Scientist: The target is a YciI family protein, with the sequence MKYMVLMAANKQGWDDMSSWSQDDMQTMFQFMEDLNAEMTKNGEMLQGIGLAGPGAMKTVQTKGDGEPIITDGPFPETKEVLAGYWILDVASEERVLELATRISLSPGKNGEPSNTPVEVHAIPDQDIDPLKL

The starting minibinder is SKLNYAFVAMAFILLFMYLFGREDDFQESLEFLVEQAQKAGRNPVDVIDAYFRTQPDLDPKTAEDIKRRAREVAQ

Predicted structure:
């Protein structure tokens, strides 16, 4: 069963990262790499991608006849910006919710859980018809 | 081949420590990044550059100094 798992952080979450100690950074790195290694070993990891953050993003929306409105970064009312995502292949929904919970617990400042929001999206997959193999 | 969140976050923190942090904290973070990139079979300079290319307004002299220091650590 395939899922897209989206880790978000708001602007405050990225700003808080600027205050992390070197020890906080190493603790987060090791936690995430241990989790990624477990998923890879189990054959669950299809992709794991980090994004450049709110300072490097743009928003594009067309209006009317296709004239684009292009905005740098999130507006103040934008609550969450994607920080990274995974494409996972897992045996059950219970497994992906367990993994998403662990991602949300990723350590932040002083090694404390970040409690970052995580979205879990089921990916429709093509059914394999045995008669067409 | 692509950077995951942990590498991206580490590169972000490294740049911040260069600009606003203590030299000892920057040096320790740089050594850690180089070590982890090499364990992952990646070129540390390429890891840092992949993040830096996404950053608007990054001073090219800053980017070159950090990359040069990463090469020295990697030797």
């Amino acid at each position: 069963m395939k899922y897209m798992v989206l880790m978000a952080a708001n602007k405050q979450g990225w700003d808080d990262m600027s205050s992390w100690s070197q020890d906080d950074m190493q603790t987060m790195f090791q936690f995430m790499e241990d989790l990624n290694a477990e998923m890879t070993k189990n054959g669950e990891m299809l992709q794991g991608i980090g994004l450049a953050g709110p300072g490097a993003m743009k928003t594009v929306q067309t209006k009317g006849d296709g004239e684009p409105i292009i905005t740098d970064g999130p507006f103040p009312e934008t609550k969450e910006v994607l920080a990274g995502y995974w494409i996972l292949d897992v045996a059950s929904e219970e497994r992906v919710l367990e993994l998403a919970t662990r991602i949300s617990l990723s350590p932040g400042k002083n090694g404390e859980p970040s409690n970052t929001p995580v979205e879990v999206h089921a990916i429709p997959d093509q059914d394999i018809d045995p008669l067409k193999l | 081949s692509k950077l995951n969140y942990a590498f991206v976050a580490m590169a972000f923190i490294l740049l911040f420590m260069y600009l606003f942090g203590r030299e000892d904290d920057f040096q320790e973070s740089l050594e850690f990044l180089v070590e982890q990139a090499q364990k992952a079979g990646r070129n540390p300079v390429d890891v840092i550059d992949a993040y830096f290319r996404t950053q608007p307004d990054l001073d090219p002299k800053t980017a070159e100094d950090i990359k040069r220091r990463a090469r020295e650590v990697a030797q």

All structures and outcomes here are computed predictions, not experimental measurements.

How does Glu28Lys, in the binder's second helix, fare?

Colleague: It ranks better and becomes the running best. Both side chains lie against target Gln22, but glutamate also sits near the negatively charged target Asp23, so lysine probably relieves a repulsion. Elsewhere, binder Ala6 and Ala9 gain contacts with target Glu33 and Met28, respectively, and binder Arg22 hydrogen-bonds to the backbone of target Trp20.

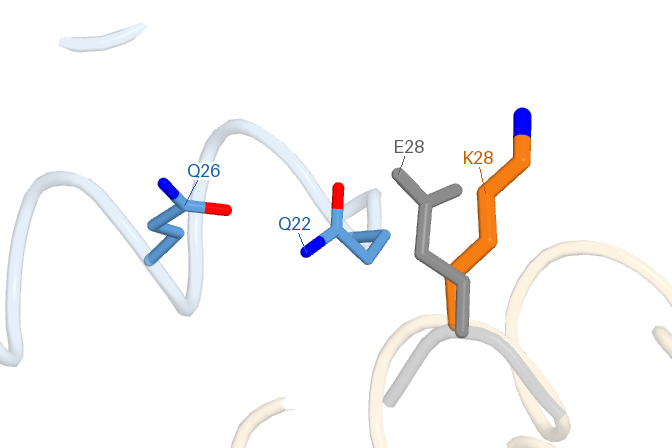
Glu28Lys is shown with the old side chain gray, the new one orange, and target Gln22 and Gln26 blue. Each close-up shows one of several predicted models, with close polar atoms joined by dashes; the text goes by what most predictions agree on, which may be fewer bonds.

Scientist: What about Ala6Met and Phe7Trp in the first helix, with Ser29Gln in the second?

Colleague: That variant ranks far worse. Binder positions 6 and 7 still touch target Phe29, with Met6 also reaching target Met32, while Gln29 trades contact with target Met25 for a hydrogen bond to target Gln22. Among other losses, binder Asn4 gives up its hydrogen bond to target Glu33. The added bulk may shift the fit, but no single edit can be blamed.

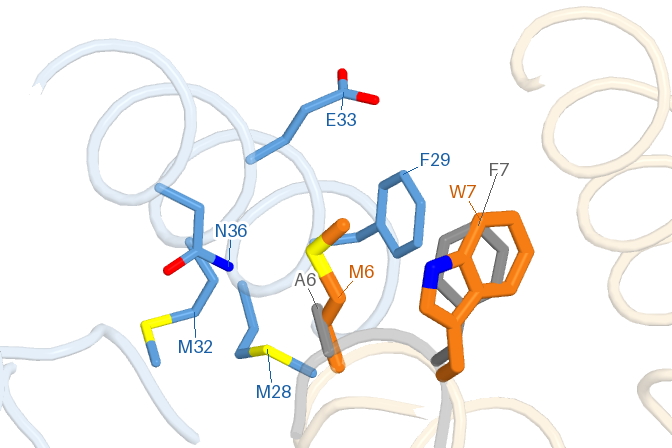
Ala6Met and Phe7Trp appear with target Phe29, Met32 and Glu33.

Scientist: And Met10Leu, in the first helix?

Colleague: It ranks worse. Leucine touches target Met25 and Phe29 just as methionine does, but binder Met17 and Asp25 lose their respective contacts with target Ser21 and Gln22. Perhaps the branched side chain seats the helix differently.

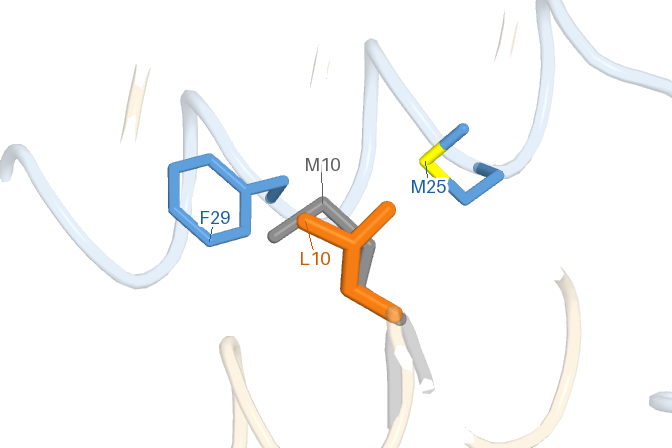
Met10Leu is shown beside target Met25 and Phe29.

Scientist: What does Lys2Tyr do in the binder's opening loop?

Colleague: The ranking is essentially unchanged, so lysine stays. Either residue rests against Ile49 on a target strand, and the ring brings no evident advantage. Binder Asp25 loses contact with target Gln22.

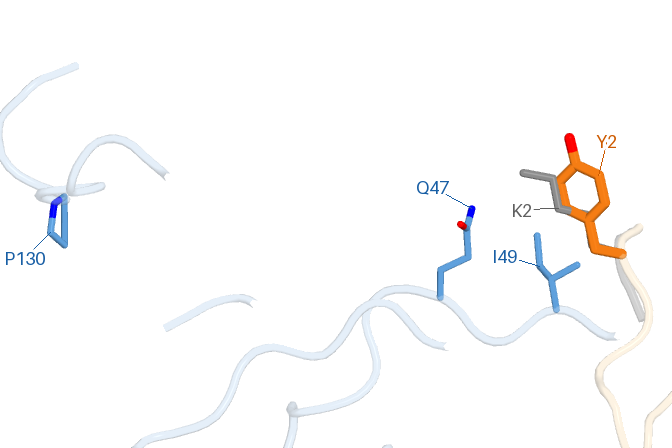
Lys2Tyr appears with target Gln47, Ile49 and Pro130.

Scientist: How about Ala6Pro, early in the first helix?

Colleague: This ranks far worse. Alanine fits against target Phe29 and Glu33, whereas the proline variant cannot be placed reliably on the target. Proline lacks a backbone amide hydrogen and has a rigid ring, so it may distort the helix or fit poorly here.

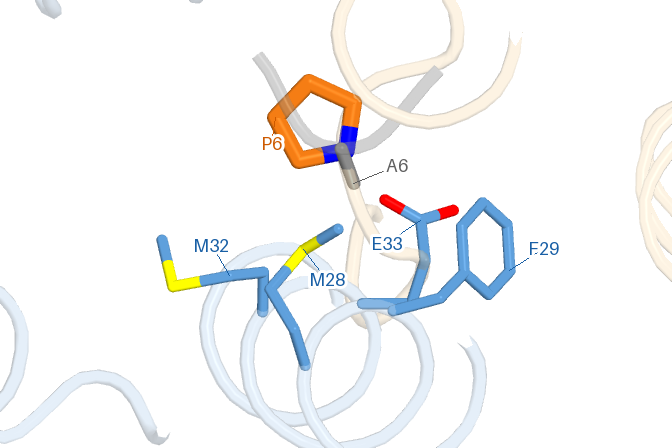
Ala6Pro is overlaid on the earlier pose, with target Met28, Phe29, Met32 and Glu33.

Scientist: What happens with Arg22His, in the loop after that helix?

Colleague: It also ranks far worse. Arginine hydrogen-bonds to the backbone of target Ser18, Ser19 and Trp20, and with histidine the binding arrangement becomes uncertain. Arginine's reach and multiple donor groups probably suit the carbonyls at the end of this target helix.

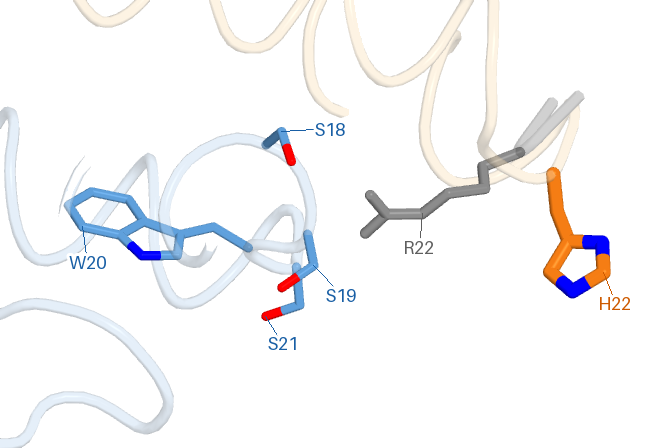
Arg22His is overlaid on the earlier pose, beside target Ser18 through Ser21.

Scientist: And Pro56Trp, in the loop after the third helix?

Colleague: The variant ranks far worse. Proline touches Ala56 in a target loop, while tryptophan leaves no dependable model of the complex. Either excess bulk or lost loop rigidity could be responsible.

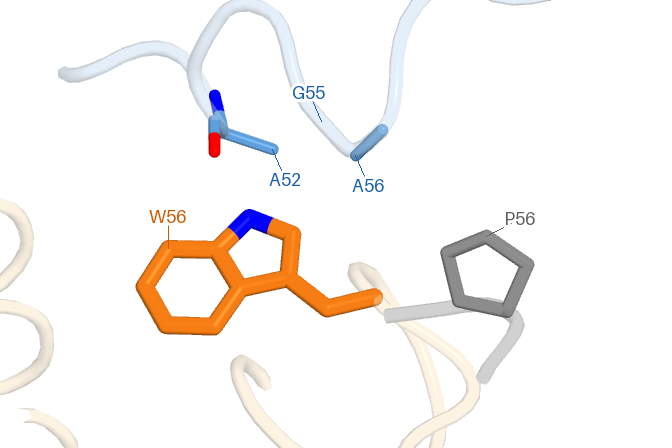
Pro56Trp is overlaid on the earlier pose, with target Ala52, Gly55 and Ala56.

Scientist: Suppose the first helix takes Phe7Gln, Phe12Tyr and Phe20Leu together?

Colleague: Together they rank far worse. In the running best, Phe7 meets target Phe29, Phe12 lies against target Trp14, Met17 and Ser18, and Phe20 grazes that serine. The variant's placement is uncertain. Making nonpolar contacts more polar might hurt, but the edits' effects cannot be separated.

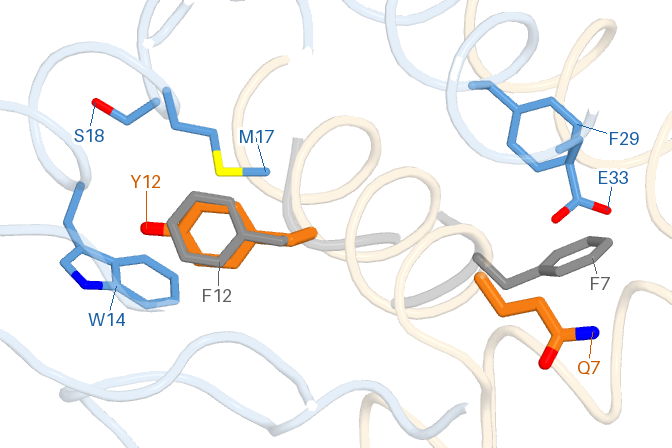
Phe12Tyr and Phe7Gln are overlaid on the earlier pose, with target Trp14, Met17, Ser18 and Phe29.

Scientist: Where does Ser29Ala, in the second helix, rank?

Colleague: Far worse than the running best. Serine touches target Met25, but alanine makes no consistent contact. Binder Met17 also parts from target Ser21, and binder Arg22 loses its bond to the target Trp20 backbone. The hydroxyl may help position this region, though the contacts don't show how.

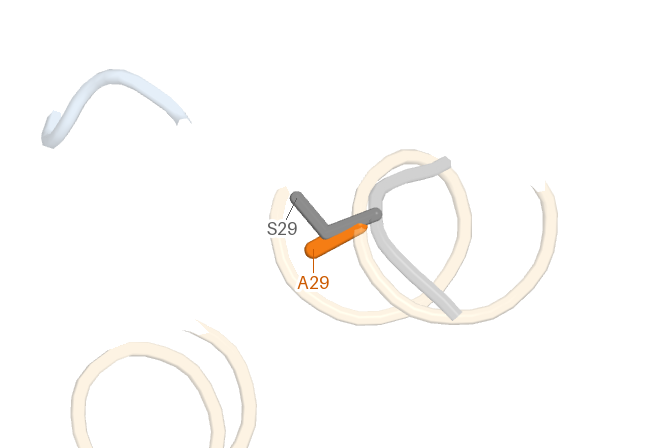
Ser29Ala is shown with the old binder overlaid on the new pose and no target residue near enough to draw.

Scientist: What about Tyr5Glu, at the start of the first helix?

Colleague: It ranks far worse. Tyrosine nestles among target Met7, Met28, Met32 and Ala83, and no reliable complex emerges with glutamate. Replacing an aromatic ring with a charge in such nonpolar surroundings is probably costly.

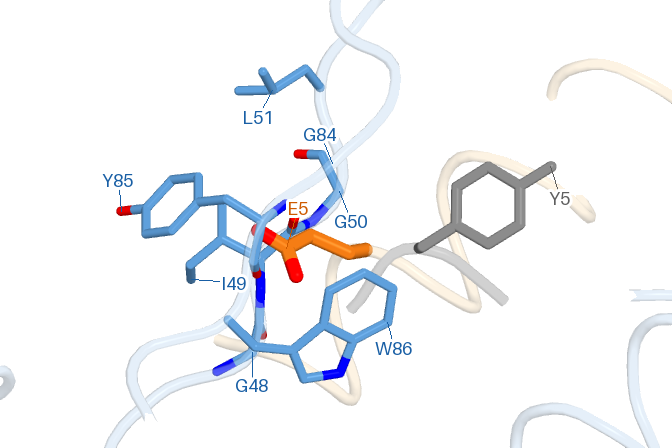
Tyr5Glu is overlaid on the earlier pose, with target Gly48 through Leu51 and Gly84 through Trp86.

Scientist: And Phe16Gln, farther along that helix?

Colleague: This edit ranks far worse too. Phenylalanine rests on target Ser18, and with glutamine the binder's position is in doubt. That contact alone does little to explain so large a drop.

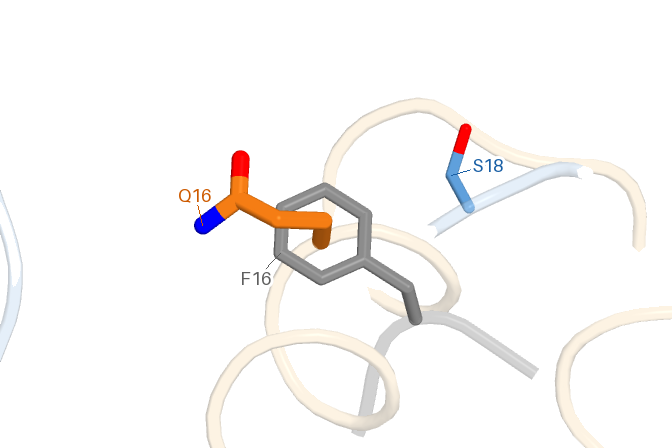
Phe16Gln is shown beside target Ser18.

Scientist: How does Phe20Gln do, near the end of that helix?

Colleague: It ranks better and joins Glu28Lys in the running best. Phenylalanine only brushes target Ser18, whereas glutamine hydrogen-bonds to its backbone. An amide seems to suit this polar site, even though binder Asp25 loosens its contact with target Gln22.

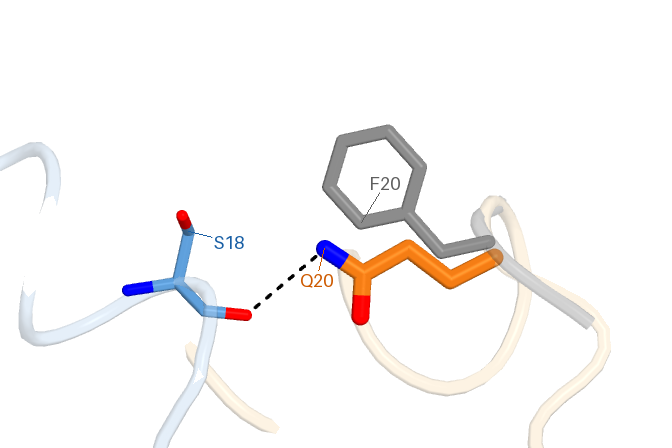
Phe20Gln appears with target Ser18.

Scientist: What does Arg22Tyr do in the neighboring loop?

Colleague: It ranks worse, so arginine stays. The hydrogen bond to the target Trp20 backbone disappears, and tyrosine finds no lasting partner. Binder Gln20 also loses its bond to target Ser18, and binder Ser29 its contact with target Met25. As with histidine, a ring seems a poor substitute for arginine's long, flexible side chain.

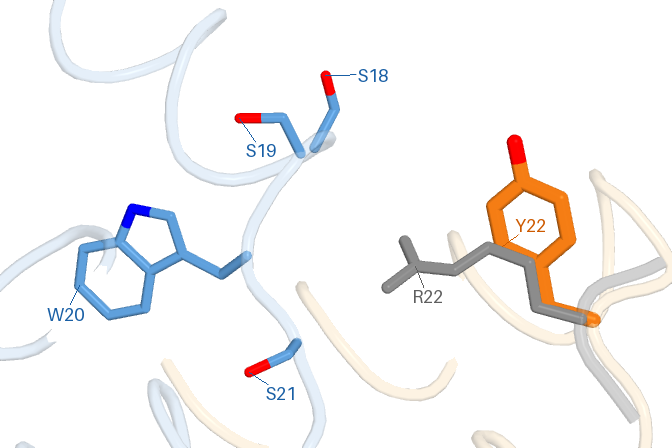
Arg22Tyr is shown with target Ser18 through Ser21.

Scientist: And Met10Gly, back in the first helix?

Colleague: It ranks about level and is not carried forward. Methionine lies against target Met25 and Phe29, while glycine only skims target Met25 and Met28. Binder Ser29 leaves target Met25, but binder Leu33 now reaches target Phe29, which may compensate. Given leucine's result, shape may matter more here than bulk.

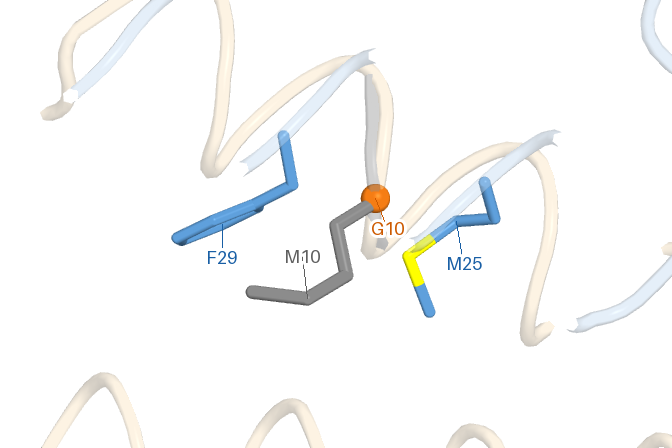
Met10Gly appears beside target Met25 and Phe29.

Scientist: How about Asp25Tyr, in the second helix?

Colleague: That ranks far worse. Aspartate makes only glancing contact with target Ser21 and Gln22, and the tyrosine variant has no trustworthy placement. Crowding is possible, but the contacts leave the cause open.

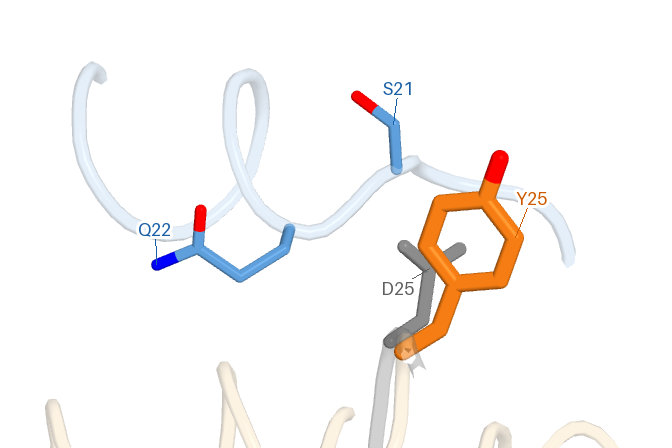
Asp25Tyr is overlaid on the earlier pose, with target Ser21 and Gln22.

Scientist: What about Lys2His in the opening loop, with Phe12Gln and Phe16Gln in the first helix?

Colleague: The combination ranks better, and all three edits are kept. His2 retains the contact with target Ile49, and Gln16 the one with target Ser18. Gln12 only grazes target Trp14 and Met17, where phenylalanine sits more snugly, while binder Tyr5 gains contact with target Met28.

No edit can take the credit alone. Phe16Gln by itself ranks far worse in the earlier design, so its effect appears to depend on its surroundings, perhaps the glutamines now about a helical turn away on either side.

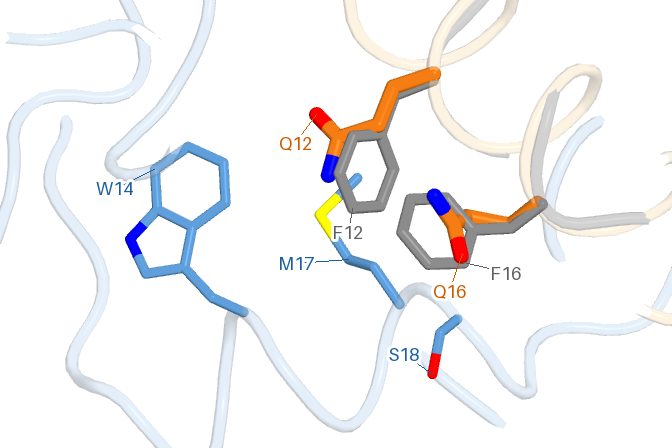
Phe12Gln and Phe16Gln are shown with target Trp14, Met17 and Ser18.

Scientist: Which design is best overall?

Colleague: The one carrying Lys2His, Phe12Gln, Phe16Gln, Phe20Gln and Glu28Lys ranks far better than the start, with a confidently predicted interface. Its sequence is SHLNYAFVAMAQILLQMYLQGREDDFQKSLEFLVEQAQKAGRNPVDVIDAYFRTQPDLDPKTAEDIKRRAREVAQ

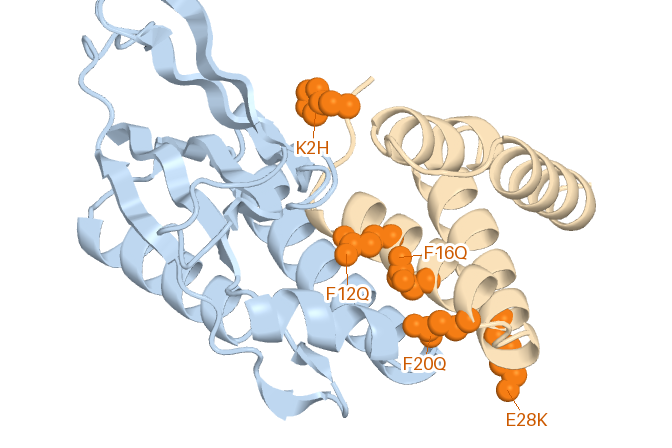
The whole complex is shown with the target pale blue, the binder pale orange, and side chains that differ from the start as orange spheres.

Scientist: So what does this target want from a binder?

Colleague: The predictions favor a largely nonpolar center. Binder Tyr5 puts an aromatic ring among the target's methionines, and the small Ala6 fits against target Phe29 and Glu33. Binder Phe7, Ile13 and Phe32 cover the patch around target Met25 and Phe29, while binder Leu3 and Asn4 hydrogen-bond to target Gly50 and Glu33, though no variant isolates their roles.

Around target Ser18 through Asp23, the predictions favor polar binder residues: Gln20 and Arg22 to bond with the target backbone, and lysine over glutamate at position 28. They also favor keeping binder Asp25, Ser29 and Pro56. Position 2 is tolerant, and position 10 takes methionine or glycine more readily than leucine. Glutamines at 12 and 16 are supported only in combination with His2 and Gln20.

The changes to avoid in the binder are an acid at 5, proline at 6, histidine or tyrosine at 22, alanine at 29, and large rings at 25 or 56.